Biochemist: The target is the histidine utilization repressor of Cohaesibacter, a GntR family transcriptional regulator.

Target sequence: MESQTAVKYLAIKELILERIKQKQWPPGSLLPTEIQLAEEFGCARATVNRALAQLAEDGIIDRRRKAGSRVNSLPQRSVRVNIVCAMREIEAKGTDYRYQQLRRSFGLAPEWLCDLVDLPKDIEMLYLQSLHFADDQPFQFQEAWLNATDYPEVVDMDFIKQDPFNWVLREMPFLDTTLYLKAQAAHKHVAKCLDIATGDPVLFRSYHGSWSSKTVCFFRRIYRSDYEMISQG

Starting binder: GYFYGGDYAITKAQFIELLEMVEEKYPDGPTDEELTEFIKQFIKENLPHVKSDEAREETTKNLVKNVKLYLALKKRAQ

Structural biologist: All structures and binding outcomes here are computed predictions, not measurements.

Biochemist: Would the binder bind better or worse after Y70E?

Structural biologist: Much worse, by prediction. In helix 3, the binder's Y70 hydrogen-bonds to the backbone of target M172, F174 and L175, and packs against F174, L175 and W211. The mutant has no reliable pose, probably because a short, charged glutamate cannot replace a ring among these hydrophobic residues.

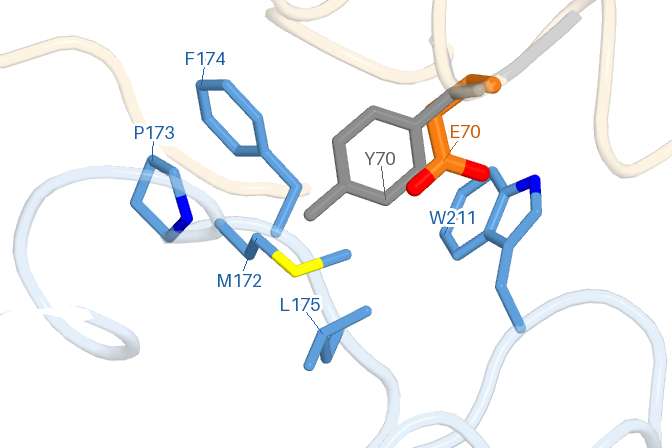
Y70E overlaid on the parent's pose near target M172, F174, L175 and W211, with the old side chain gray, the new one orange and target residues blue. These views use one predicted model apiece and draw its polar contacts as dashes; the text goes by what most predictions agree on, which may be fewer bonds.

Biochemist: Is the target held less tightly after A13L, F15I and P48E?

Structural biologist: Yes, far less tightly in the model, which cannot place the binder with confidence. Of the three, only F15, in helix 1, has a steady contact, with target F174. Losing its ring may matter, but the mutations cannot be separated.

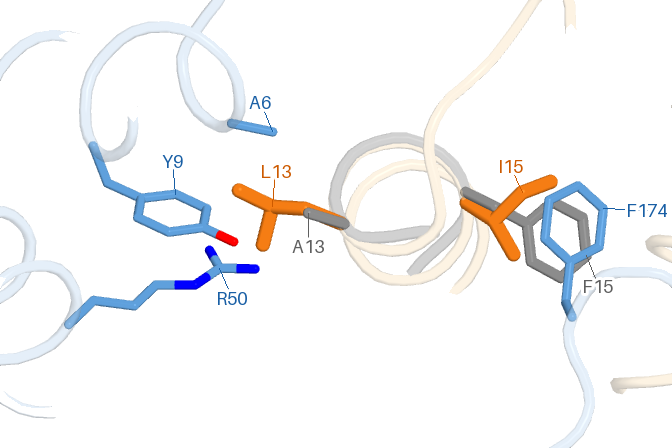
A13L and F15I overlaid on the parent's pose, with target A6, Y9, R50 and F174.

Biochemist: Should L73H keep, gain or lose binding?

Structural biologist: It is predicted to lose binding. L73, in helix 3, rests against target W211, while the histidine mutant finds no convincing pose. This spot may prefer a less polar side chain.

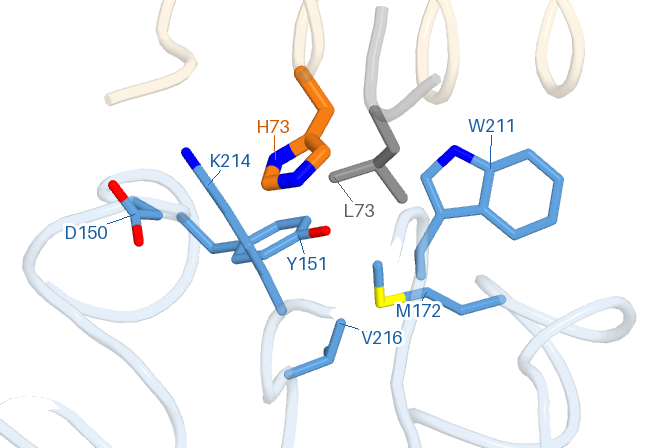
L73H with target Y151, M172 and W211.

Biochemist: Is binding better or worse with E45D, L73A and K74Y?

Structural biologist: Worse, the model suggests, and the pose is uncertain. E45 has no stable target contact, and K74 only grazes target W211 and S212. Alanine at 73 may be too small to reach W211, though any of the three could contribute.

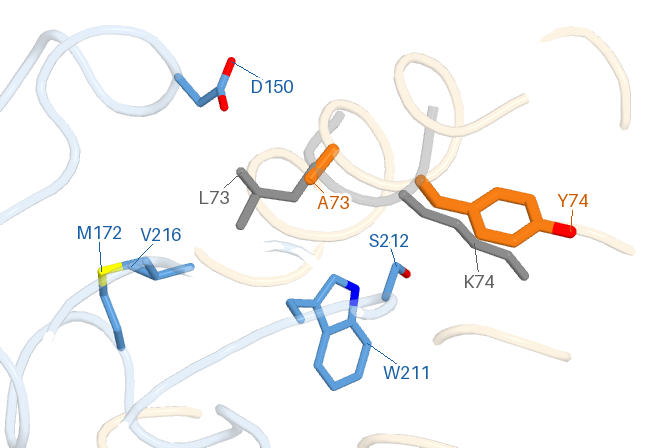
L73A and K74Y overlaid on the parent's pose, with target M172, W211 and S212.

Biochemist: Do L73E and A77Q loosen the hold on the target?

Structural biologist: Yes, greatly, as computed, leaving no dependable pose. A charge replaces the leucine beside target W211, and a longer side chain replaces the alanine against target S212. Either could disturb the fit of helix 3.

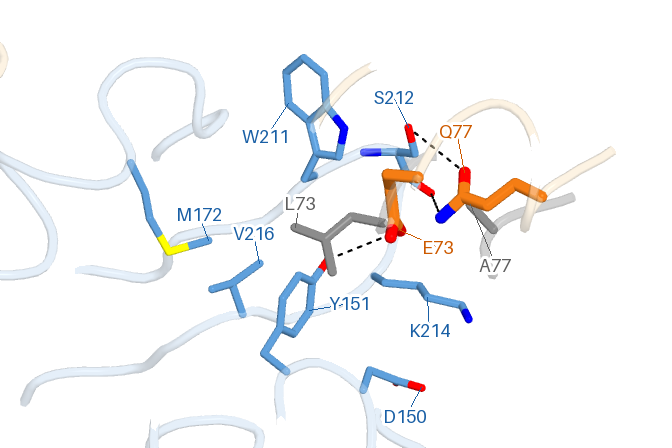
L73E and A77Q with target W211, S212 and V216.

Biochemist: Does a mutant with I10T, F15Y and I16M keep, gain or lose binding?

Structural biologist: It is expected to lose a great deal, and its placement is unresolved. The parent's loop residue I10 and F15 both lie against target F174, while I16 just brushes W211. Adding hydroxyls at 10 and 15 plausibly spoils that nonpolar cluster.

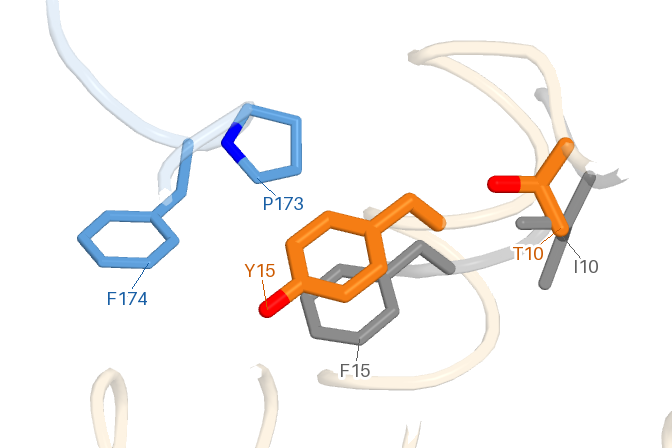
F15Y and I10T with target P173 and F174.

Biochemist: Would R76K bind better or worse?

Structural biologist: Neither, the prediction is similar. Near the end of helix 3, lysine keeps arginine's hydrogen bond to the backbone of target D150, so either cation seems to serve. It also packs against D150 and makes a backbone hydrogen bond to target K214, without evident benefit. The starting design remains the parent.

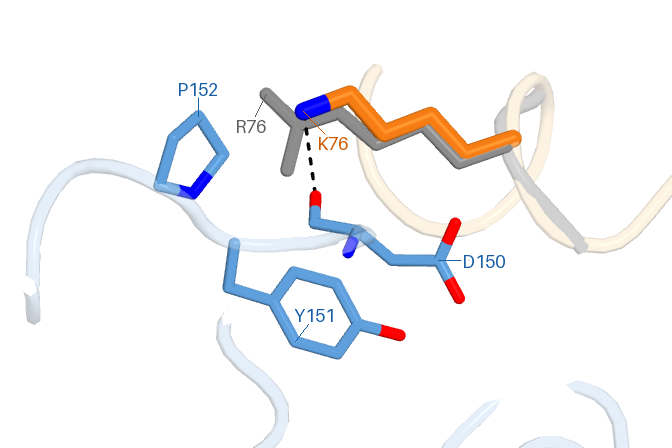
R76K with target D150, Y151 and P152, the parent overlaid on the new pose.

Biochemist: Is the target bound less tightly after E17F and K65Y?

Structural biologist: Yes, less tightly in the prediction, and the pose shifts. In helix 3, the binder's K65 forms a salt bridge with target E171, which tyrosine scarcely reaches. Neither residue at 17 makes a steady contact, so the lost charge pair is the likelier cause.

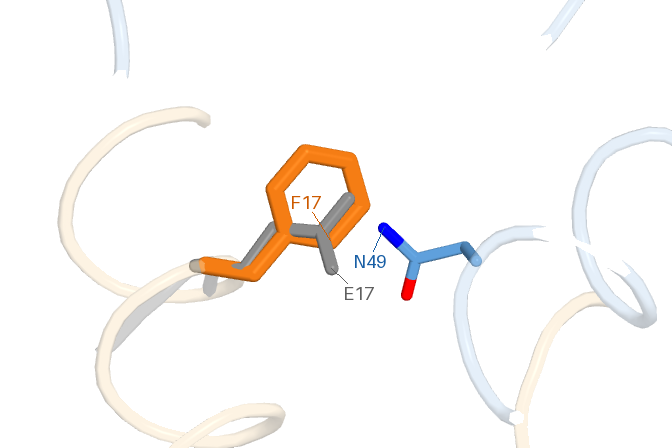
E17F with target N49, the parent overlaid on the new pose.

Biochemist: Should Y4F with N66F keep, gain or lose binding?

Structural biologist: It is predicted to gain, and becomes the parent. In helix 3, the binder's N66 touches target F174, whereas phenylalanine covers E171, P173 and F174. Binder A77 also picks up target K214, while L73 leaves W211. Loop position 4 makes no steady contact either way, so the broader nonpolar surface at 66 probably helps, though it is not tested alone.

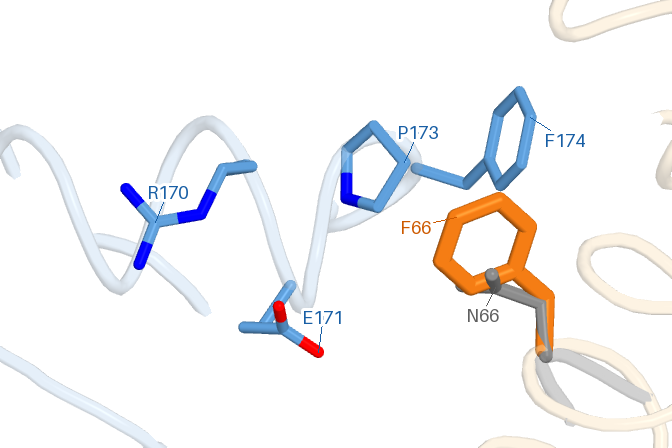
N66F with target E171, P173 and F174, the previous parent overlaid on the new pose.

Biochemist: Is binding better or worse after Y8K and F15L?

Structural biologist: Far worse, as modelled, with no trustworthy pose. Y8 sits in a loop without lasting target contact, while F15 meets target F174. Leucine is hydrophobic but may not replace the ring's shape, and Y8K could also affect the binder's fold.

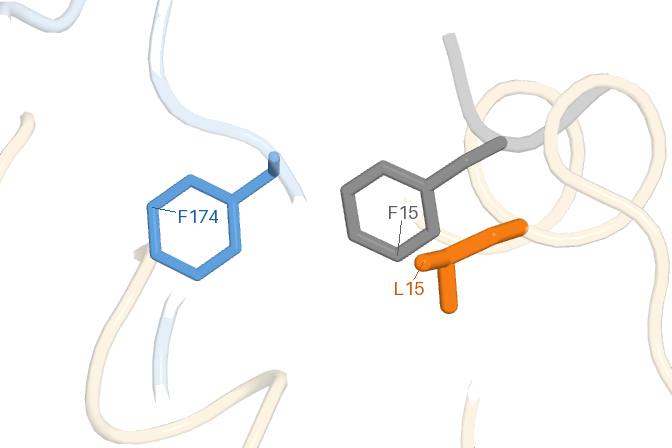
F15L with target F174.

Biochemist: Do F3Y, L69V and L73F weaken binding?

Structural biologist: No, they are predicted to tighten it, making this the new parent. L73 touches target Y151, but in a shifted pose F73 reaches D150, Y151, W211, K214 and V216. Position 69 keeps target M172 and gives up Y151, while Y3 only skims target E2. Binder I16 gains contact with W211, though Y70 loses its backbone hydrogen bond there. A large nonpolar ring at 73 may fill space that histidine, alanine and glutamate suit poorly, but the credit belongs to the trio.

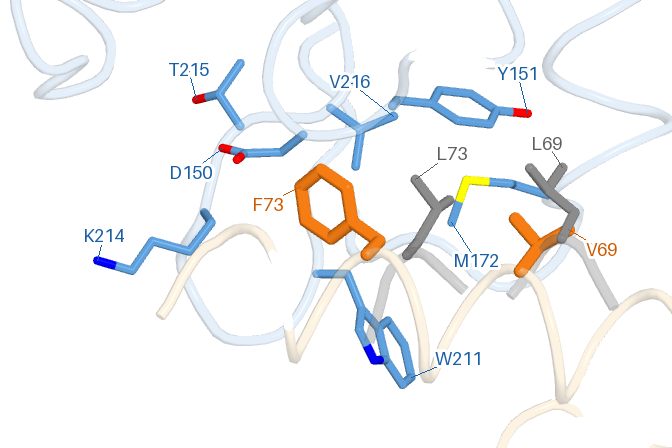
L73F and L69V with target D150, Y151, M172, W211, K214 and V216.

Biochemist: With F15S, F66L and K74S, is binding kept, gained or lost?

Structural biologist: Much of it is lost, by prediction, and the binder moves. S15 still touches target F174, and S74 gains hydrogen bonds to target W211 and S212. However, L66 loses the ring's contacts with E171, P173 and F174, and binder I10 also leaves F174. The new polar bonds apparently cannot offset the lost aromatic packing.

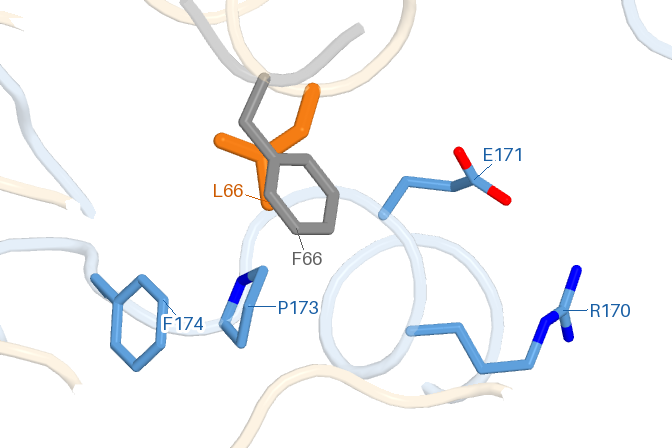
F66L with target E171, P173 and F174.

Biochemist: Would T11Y bind better or worse?

Structural biologist: Much worse, the model indicates. The parent's T11, in the loop before helix 1, sits against target A53, and the mutant cannot be placed reliably. Tyrosine is probably too bulky beside that target helix.

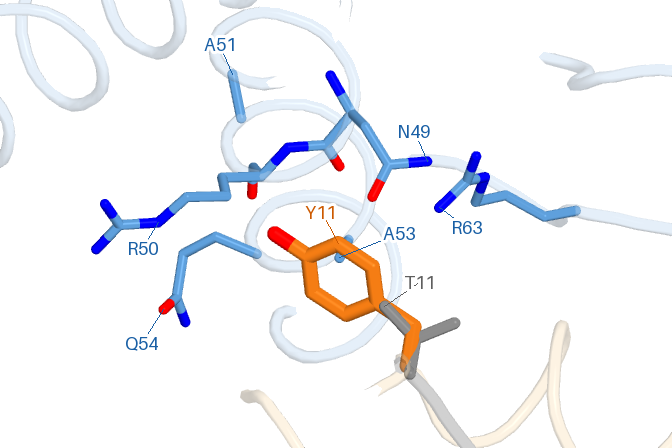
T11Y overlaid on the parent's pose, with target R50, A53 and Q54.

Biochemist: Is the target held less tightly after K74E?

Structural biologist: No, more tightly, as computed, and it is carried forward. In helix 3, lysine hardly touches target S212. Glutamate forms salt bridges with target R65 and K66 and hydrogen-bonds to W211, so the charge reversal seems to suit this basic loop. The pose shifts, and helix 1 gains contacts: F15 with target W211, I16 with R63, and E17 with R50.

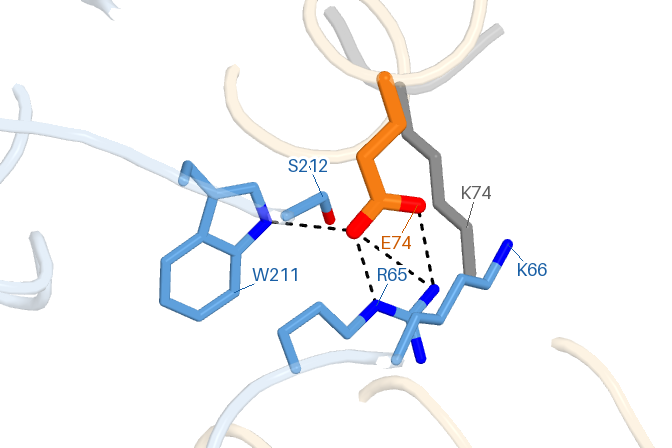
K74E with target R65, K66, W211 and S212, the previous parent overlaid on the new pose.

Biochemist: Should D7G with A77S keep, gain or lose binding?

Structural biologist: A large loss is predicted. The local contacts do not explain it: loop position 7 has no steady partner either way, and serine keeps alanine's contacts with target D150 and K214. Elsewhere, binder I10, K12 and F15 lose target F174, with K12 and F15 meeting L175 instead. Glycine may loosen the loop.

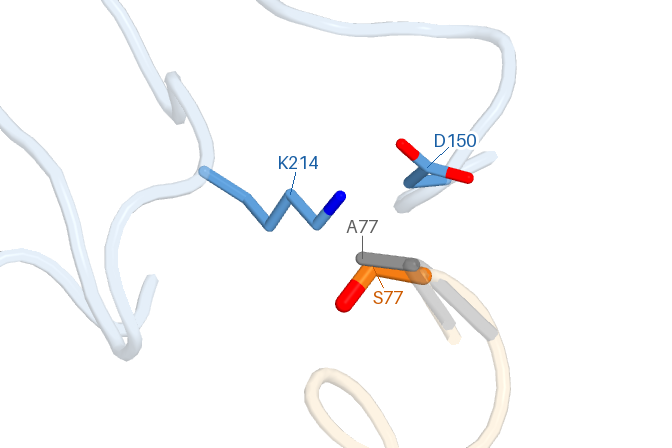
A77S with target D150 and K214.

Biochemist: Which design is best overall?

Structural biologist: The one carrying F3Y, Y4F, N66F, L69V, L73F and K74E. It is predicted to bind far better than the start, with a confidently modelled interface.

Its sequence is: GYYFGGDYAITKAQFIELLEMVEEKYPDGPTDEELTEFIKQFIKENLPHVKSDEAREETTKNLVKFVKVYLAFEKRAQ

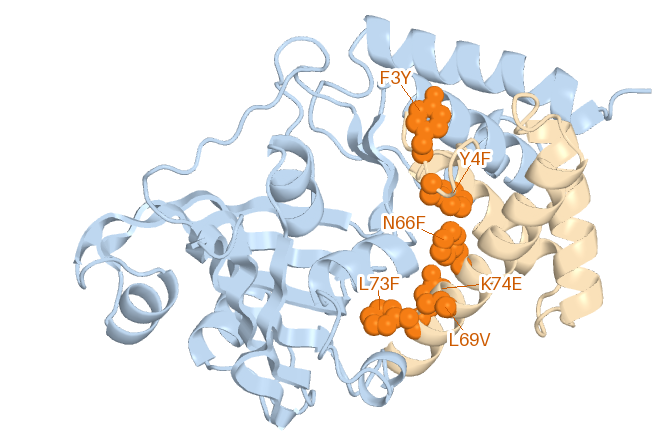
The final complex, with the target pale blue, the binder pale orange and side chains that differ from the start as orange spheres.

Biochemist: What does this target want from a binder?

Structural biologist: The predictions favor nonpolar, largely aromatic side chains around target F174 and W211. Binder Y2, F4, I10, F15 and F66 gather around F174, Y70 spans both residues and hydrogen-bonds to the target backbone, and F73 covers the patch from Y151 to W211.

Around that core, they favor complementary charges: binder K12, K65 and R76 facing target D176, E171 and E153, and binder E20, E23 and E74 facing the basic stretch of R63, R65 and K66.

They argue against glutamate at binder position 70, histidine at 73 and a bulky ring at 11. Less certainly, since these mutations come in groups, avoid replacing F15 or K65, shrinking F66, putting a small or charged residue at 73, or combining D7G with A77S.